# Side-chain changes in a minibinder for ribosome-binding factor A

The target is ribosome-binding factor A from *Clostridium beijerinckii*.

Target sequence: MANYRGGRINEEFKREISNLIQNEVKDPRLTAMISVTDVKVTKDLRYAKVYVSIFSKDDEEKKNNLEALKNASGFIRKSVGQKINLRHTPEIIIELDDSINYGMHMDELIQRISKGNE

Starting binder sequence: GPERVRIRVAARPLRNGRYDAAIQLTSRRRLPLTIKASALRDGSIPRFQILNKLDSPLIVELDGRRYRIDPDGRVSREFRRAIVRRALRRLQ

Here is the predicted structure of the unmutated complex.
Amino acid sequence: MANYRGGRINEEFKREISNLIQNEVKDPRLTAMISVTDVKVTKDLRYAKVYVSIFSKDDEEKKNNLEALKNASGFIRKSVGQKINLRHTPEIIIELDDSINYGMHMDELIQRISKGNE
Amino acid sequence: GPERVRIRVAARPLRNGRYDAAIQLTSRRRLPLTIKASALRDGSIPRFQILNKLDSPLIVELDGRRYRIDPDGRVSREFRRAIVRRALRRLQ
């Protein structure tokens, strides 16, 4: 069935937006390592909430990177619409995600490529 | 066939001779993965693992060398050491 409905559209957006942030957004304020941790697209496709984690030296750098990402939301929206071929591209809302877990028990930390998408 | 992935390593100092590191693995076909760890700046290799739960191998290039991570395989000590070397350089 259609691959862009329900959870599959969330994963497609997550993949494309991650690539855009890493490779296409050229704002010089993007100085930190940024990861898209989740994307939640509303059922009516009007909004895509994009949760990002920012690995920065301090809080000032984090705020600057977040602001740059928010300023790039129009570019991200346009690029995603072109690459995913949607009739209506959701508005991109960037939100900070500080919930990434640091495990002090590193040999039990599992980086799940195929599992963490549920 | 094997999937090529890009690696980035970031590090920031902490107090008392420690540091935080983040490792990001990305490719065009897979979602980015990020690992965060804390370690001492004495060159020791913290025990961490990346489990490749895909059905194809991953190829990672770091510092001019290639490392292969087979399905359900763990990362080699040599790869972990290369990551630590890169992180320590980023602190300087």

All structures and binding outcomes described here are predicted by computer, and none is measured in a laboratory.

## Trial 1: Positions 33 and 35

The binder receives serine in place of both Leu33 and Ile35, in its third strand. The starting design cannot be placed reliably on the target, so neither old residue has known contacts.

The variant is predicted to bind more weakly, and the start remains the running best. Placement is still uncertain. Losing two hydrophobic side chains may destabilize the binder's own sheet.

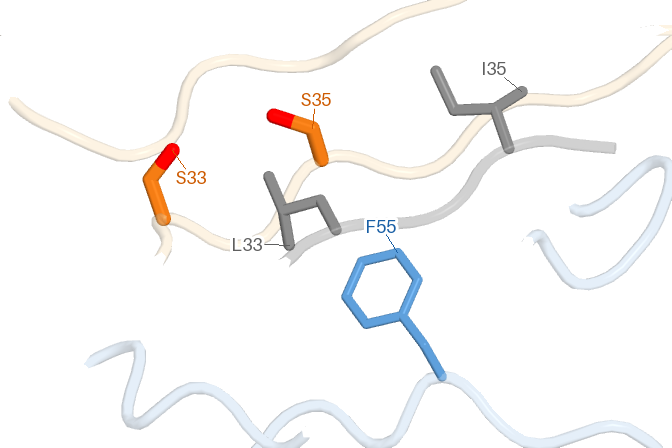
Serine in place of binder Leu33 and Ile35 near target Phe55, with old side chains gray, new ones orange and target residues blue. Here and below, any dashes link polar atoms that lie close in one sampled model; the text follows the consensus of the predictions, so the two can differ.

## Trial 2: Positions 8 and 21

Methionine goes in place of both Arg8 and Ala21, in the binder's first and second strands. Again, the old residues have no assignable partners.

The calculation disfavors the pair, which is dropped. With neither design settling into a dependable pose, contacts cannot explain why.

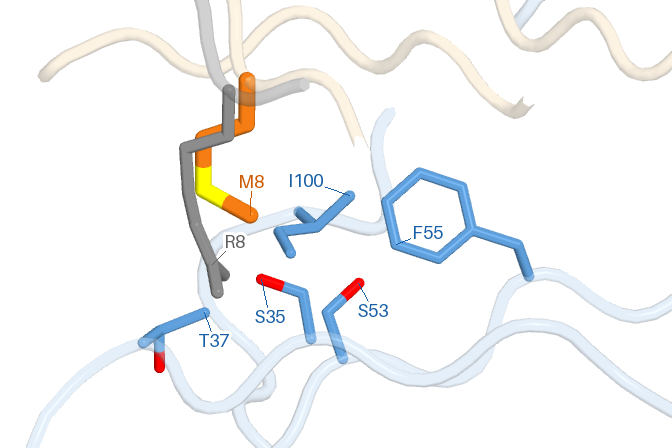
Methionine in place of binder Arg8, with target Ser35, Thr37, Ser53, Phe55 and Ile100.

## Trial 3: Positions 11, 24, 31 and 50

This trial puts methionine in place of Ala11, valine in place of Gln24 and glutamine in place of Ile50 on the binder's strands, plus phenylalanine in place of Leu31 in a loop. What the originals touch is unknown.

Weaker binding is predicted, so the start stays. The pose remains unresolved, and no single change can be blamed.

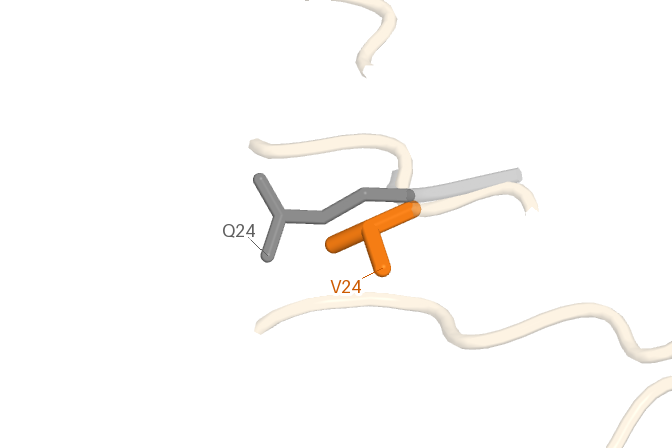
Valine in place of binder Gln24, with no target residue close enough to draw.

## Trial 4: Positions 28 and 47

The binder takes methionine in place of Arg28, in a loop, and alanine in place of Arg47, in the fourth strand. Neither arginine has an established partner.

This variant is also disfavored and set aside. It sheds two positive charges, but without a trustworthy pose their role is unclear.

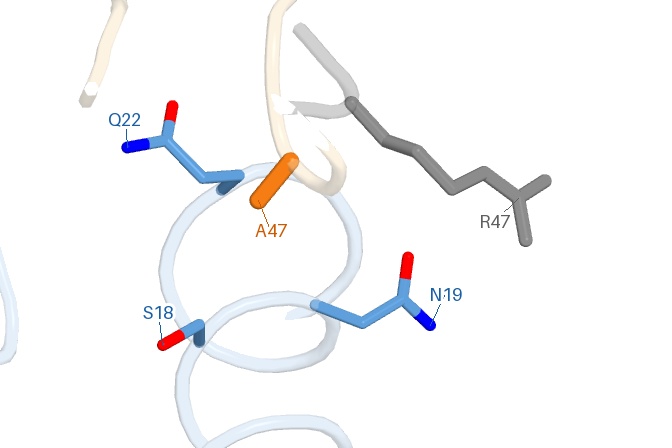
Alanine in place of binder Arg47, with target Ser18, Asn19 and Gln22.

## Trial 5: Positions 36 and 49

Leucine goes in place of Lys36 in the binder's third strand, and arginine in place of Gln49 in the fourth. The old contacts are again undefined.

The design is predicted to bind far more tightly and becomes the running best. It now has a credible pose, with Leu36 resting against target Ile100 and Tyr102, while Arg49 finds no consistent partner. Leucine plausibly suits those aliphatic and aromatic neighbors better than lysine, whose charge is costly to bury. Still, the changes arrive together, so neither earns sole credit.

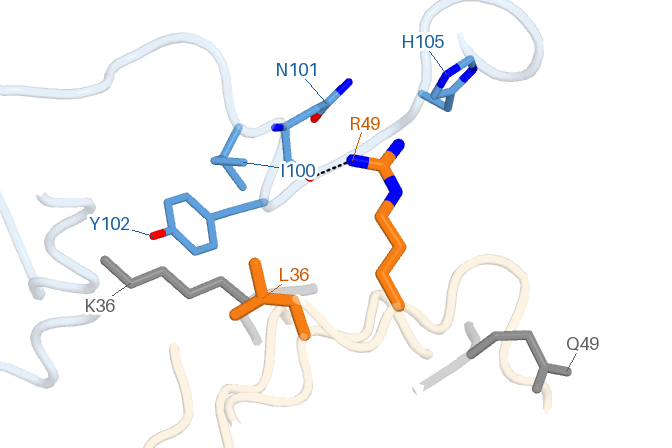
Leucine in place of binder Lys36 and arginine in place of Gln49, with target Ile100, Asn101, Tyr102 and His105.

## Trial 6: Positions 31 and 71

Two binder loops change, with isoleucine in place of Leu31 and alanine in place of Pro71. Leu31 lies against Lys14 and Arg15 on a target helix, whereas Pro71 has no regular contact.

Predicted binding is about the same, and neither change is kept. Ile31 retains only the contact with target Arg15, while binder Asp20 now meets target Met104. These small differences may offset each other.

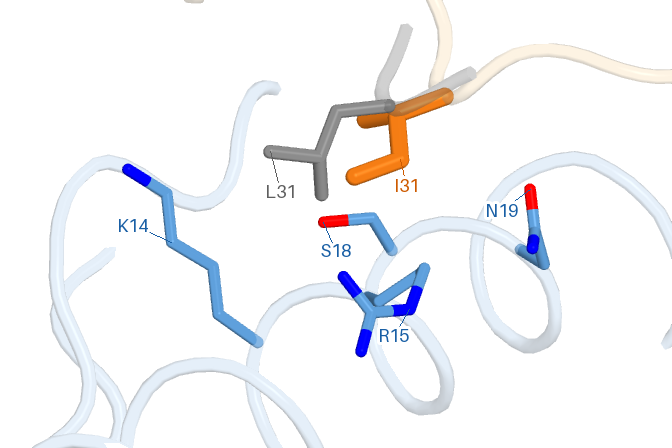
Isoleucine in place of binder Leu31, with target Lys14, Arg15, Ser18 and Asn19.

## Trial 7: Positions 31 and 80

Isoleucine in place of Leu31 returns, now with leucine in place of Arg80 in the binder's helix. Leu31 touches target Lys14 and Arg15, and Arg80 has no lasting contact.

The calculation favors this pair, and both changes carry forward. Ile31 holds both target neighbors, whose long side chains offer hydrocarbon surface despite their charged tips. Leu80 does not engage the target. Since Ile31 brings no gain in its previous pairing, an indirect effect of Leu80 is possible, but the contacts do not explain the improvement.

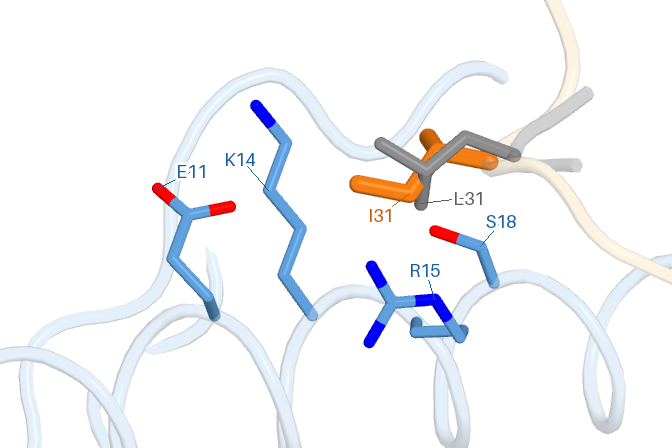
Isoleucine in place of binder Leu31, with target Glu11, Lys14, Arg15 and Ser18.

## Trial 8: Positions 14 and 37

The binder gets lysine in place of Leu14, in the first strand, and leucine in place of Ala37, in the third. Leu14 grazes target His105 and Asp107, and Ala37 just reaches target Met104.

Much weaker binding is predicted, and the pair is discarded. Neither new residue keeps a contact, and the binder moves, bringing its Ala10 against target Met33. Added charge or bulk may upset the fit, even at such lightly engaged positions.

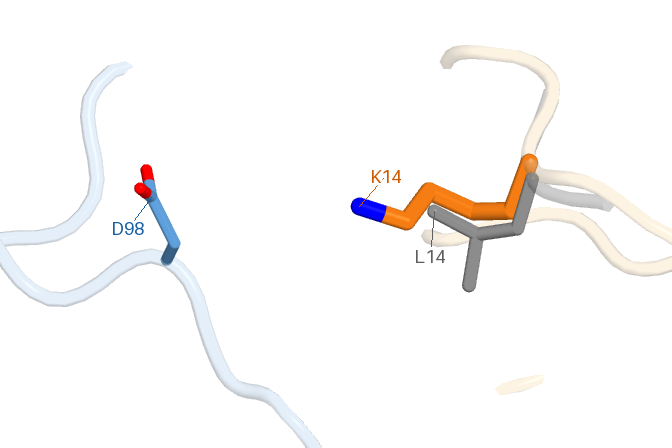
Lysine in place of binder Leu14, with target Asp98.

## Trial 9: Positions 22, 24, 51 and 52

The binder's second strand takes methionine in place of Ala22 and isoleucine in place of Gln24. Further along come alanine in place of Leu51 and tryptophan in place of Asn52. Ala22 nestles against target Met33 and Phe55. Gln24 touches target Met33 and hydrogen-bonds to target Gln22 and the Ile34 backbone. Leu51 leans on target Ile100, while Asn52 skims target Lys14, Val36 and Thr37.

The calculation strongly disfavors the set, and the running best stands. In a shifted pose, Met22 adds contacts with target Ser35 and Ser53, and Ile24 meets target Met33 and Ser35 without glutamine's hydrogen bonds. Ala51 touches target Thr37, and Trp52 scarcely reaches target Lys14, which binder Ile31 loses.

There are gains elsewhere, including a salt bridge from binder Arg49 to target Asp97 and a hydrogen bond to target Ser99. Lost hydrogen bonds at position 24 or crowding at 22 may outweigh them, though neither change is tested alone.

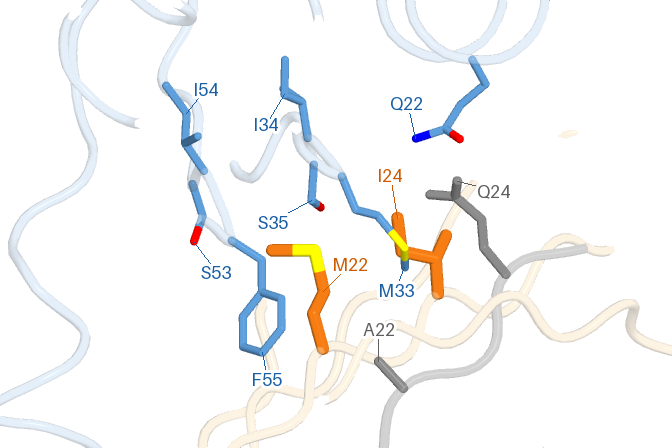
Methionine in place of binder Ala22 and isoleucine in place of Gln24, with target residues including Gln22, Met33, Ile34, Ser35 and Phe55.

## Trial 10: Positions 18 and 31

Asparagine goes in place of binder Arg18, a second-strand residue without a stable partner. Alanine goes in place of Ile31, which sits against target Lys14 and Arg15.

This design is predicted to bind far more weakly and is not retained. Ala31 only brushes target Arg15. As the pose moves, binder Ala22 loses target Met33 and binder Leu36 gains target Phe55. Alanine is probably too short to brace the loop as leucine and isoleucine do, although the change at 18 may contribute.

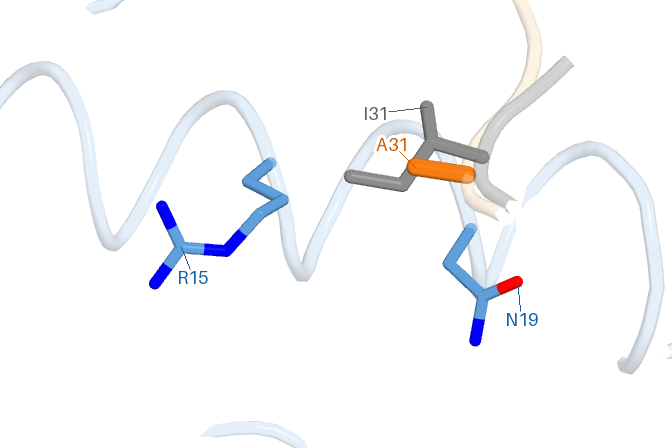
Alanine in place of binder Ile31, with target Arg15 and Asn19.

## Trial 11: Positions 12 and 37

The binder receives isoleucine in place of Arg12 and tyrosine in place of Ala37. From the first strand, Arg12 lies against target Phe55 and hydrogen-bonds to the backbone of target Ser56. Ala37 lightly touches target Met104.

The pair is heavily disfavored and dropped. A reliable pose no longer emerges, so new contacts cannot be assigned. Isoleucine lacks arginine's reach and side-chain hydrogen-bond donors, and tyrosine needs far more room than alanine. Either could be responsible.

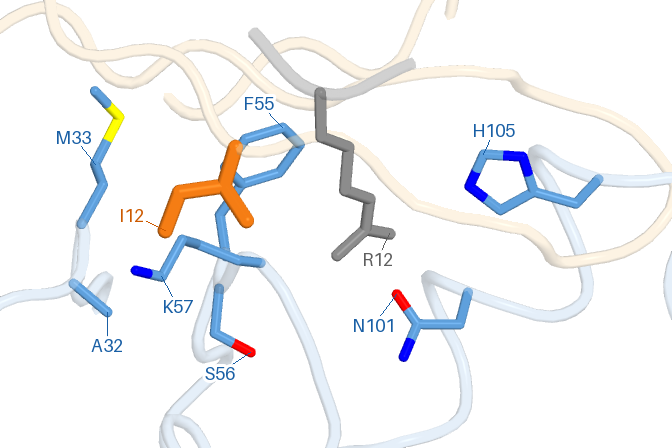
Isoleucine in place of binder Arg12, with target residues including Met33, Phe55, Ser56 and Lys57.

## Trial 12: Positions 50 and 55

Methionine goes in place of Ile50 in the binder's fourth strand, and glutamate in place of Asp55 in a loop. Ile50 has no persistent contact, and Asp55 only just reaches target Arg15.

Tighter binding is predicted, making this the running best. Glu55 forms a salt bridge with target Arg15, although it also approaches the like charge of target Glu11. Met50 gains no partner. Glutamate's extra methylene probably supplies the reach for the bridge, but an indirect contribution from Met50 cannot be excluded.

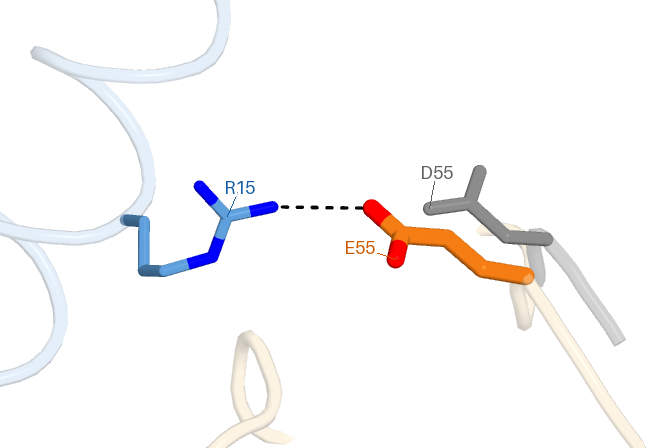
Glutamate in place of binder Asp55, with target Arg15.

## Trial 13: Positions 48 and 53

This trial places valine in place of Phe48, in the binder's fourth strand, and proline in place of Lys53, in the following loop. Neither original consistently touches the target.

The variant is predicted to bind much more weakly, leaving the running best unchanged. The pose shifts, yet neither new residue engages the target, so direct contacts give no explanation. Proline restricts the backbone and might distort the loop carrying binder Asn52 and Glu55.

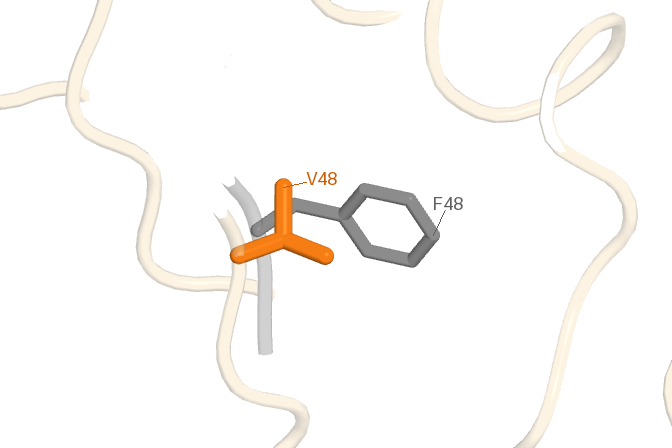
Valine in place of binder Phe48, with no target residue near enough to show.

## Trial 14: Positions 48 and 90

Valine in place of Phe48 is now paired with leucine in place of Arg90, in the binder's helix. Both old residues lack regular target partners.

The calculation strongly disfavors this combination, and it is left behind. The binder repositions, with Val48 against target Met106 and Leu90 unengaged. A new hydrophobic contact evidently does not guarantee a better prediction, and the cause of the loss is unclear.

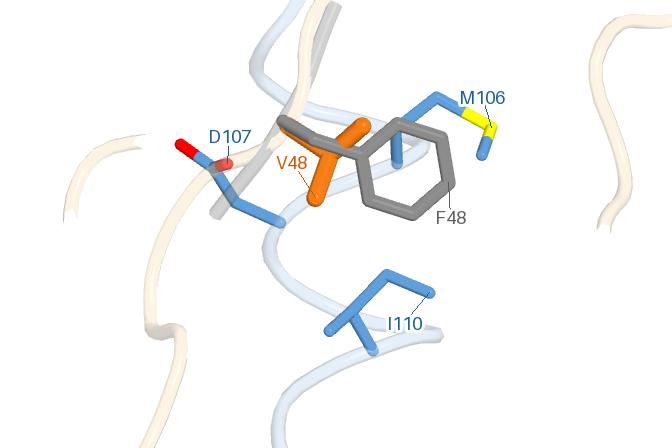
Valine in place of binder Phe48, with target Met106, Asp107 and Ile110.

## Trial 15: Positions 33, 37, 46 and 48

The binder's third strand takes valine in place of Leu33 and isoleucine in place of Ala37. Its fourth takes arginine in place of Pro46 and valine in place of Phe48. In the running best, none of these holds a steady contact.

The result is predicted to bind more tightly, and all four changes are kept. The pose adjusts, binder Asn52 gains a hydrogen bond to target Lys14, and Arg46 grazes target Asp107. The other new residues have no consistent partners.

Valine and isoleucine suit strands, while proline interrupts their hydrogen bonding, so a better-formed sheet is one possible reason. Val48 also appears in two strongly disfavored designs, as do other enlargements of Ala37, which suggests that side-chain shape and accompanying changes matter.

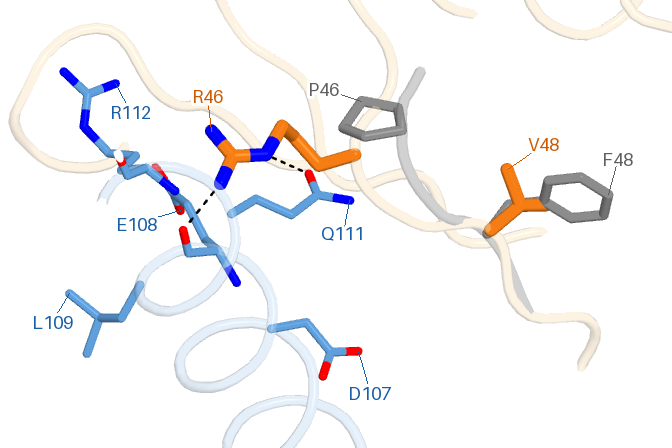
Arginine in place of binder Pro46 and valine in place of Phe48, with target Asp107, Glu108, Leu109, Gln111 and Arg112.

## Trial 16: Positions 30 and 69

Serine goes in place of Arg30, a binder loop residue that skims target Arg15 and Asn19. Valine goes in place of Ile69, in the sixth strand, which has no settled target contact.

The calculation shows no clear preference, so the running best stays. Ser30 makes the same glancing contacts and Val69 adds none, suggesting that the interface depends little on either original side chain.

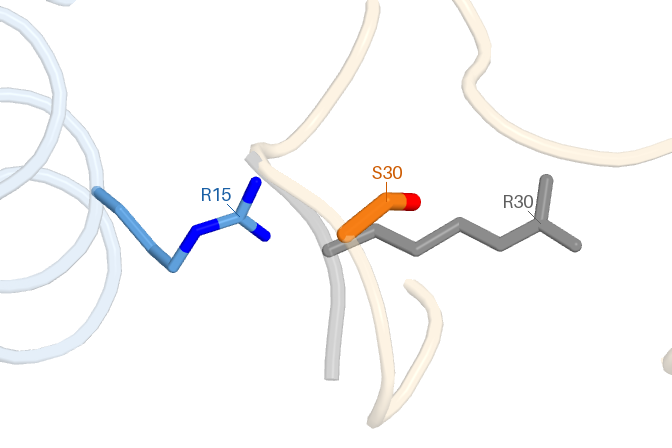
Serine in place of binder Arg30, with target Arg15.

## Trial 17: Positions 7 and 77

The binder gets valine in place of Ile7, in its first strand, and glutamate in place of Arg77, in its helix. Neither old residue maintains contact with the target.

Predicted binding hardly changes, and the pair is not adopted. Val7 remains unengaged, and Glu77 comes just within reach of target Lys115, probably too loosely for the opposite charges to help much.

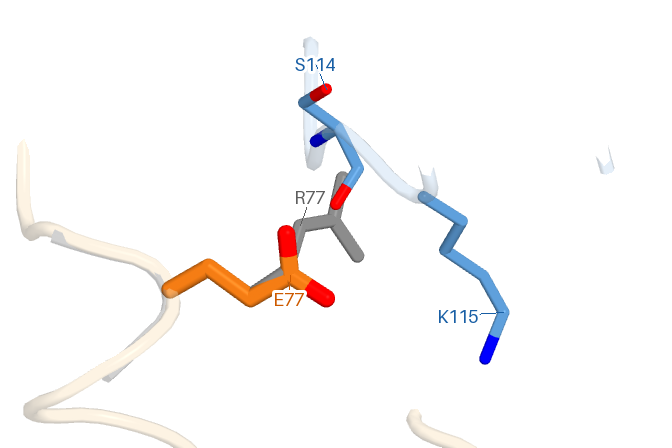
Glutamate in place of binder Arg77, with target Ser114 and Lys115.

## The resulting design and what the target wants

The overall best is the design from trial 15, which has a confidently modelled interface and is predicted to bind far more tightly than the start. It carries the changes from trials 5, 7, 12 and 15.

Final binder sequence: GPERVRIRVAARPLRNGRYDAAIQLTSRRRIPVTILISALRDGSIRRVRMLNKLESPLIVELDGRRYRIDPDGRVSREFLRAIVRRALRRLQ

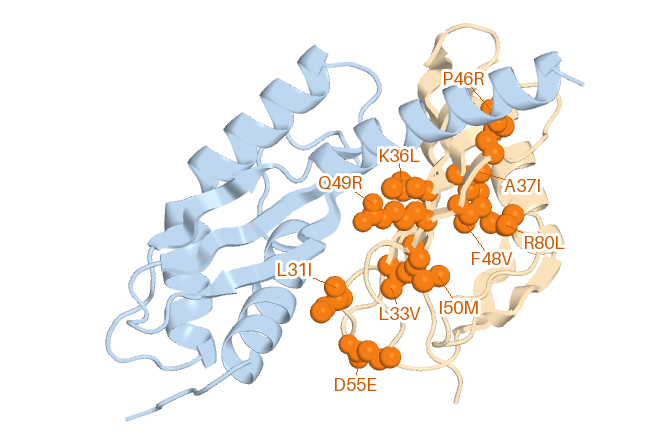
The whole final complex, with the target pale blue, the binder pale orange and side chains that differ from the start as orange spheres.

The predictions favor a binder sheet that covers target Met33 and Phe55. Binder Ala22 touches both, Arg8 and Gln24 lie against the methionine, and Ala10, Arg12, Asp20 and Leu36 gather around the phenylalanine. Target Ile100, initially a partner of Leu36, now meets binder Arg49. This arrangement suggests small side chains at 10 and 22 and a hydrophobic one at 36.

Around that patch, the favored design uses side chains that can hydrogen-bond. Binder Arg8 bonds to the target backbone at Thr31 and Ala32, Arg12 at Ser56, Gln24 at Ile34, and Asn52 at Val36. Binder Gln24 and Thr34 also bond to target Ser35, and Asn52 to target Lys14.

Along the target helix, the predictions favor leucine or isoleucine at binder position 31, against target Lys14 and Arg15, and glutamate at 55 to pair with that arginine. Binder Thr26 and Pro32 extend the packing to target Gln22.

The calculations argue against combinations that remove hydrogen-bonding side chains at binder positions 12 or 24, enlarge 22 or 52, shrink 31, or put lysine at 14, proline at 53 or leucine at 90. Because every trial combines changes, each warning is an inference. Positions with little direct contact also deserve care, since changing them can move the whole predicted pose.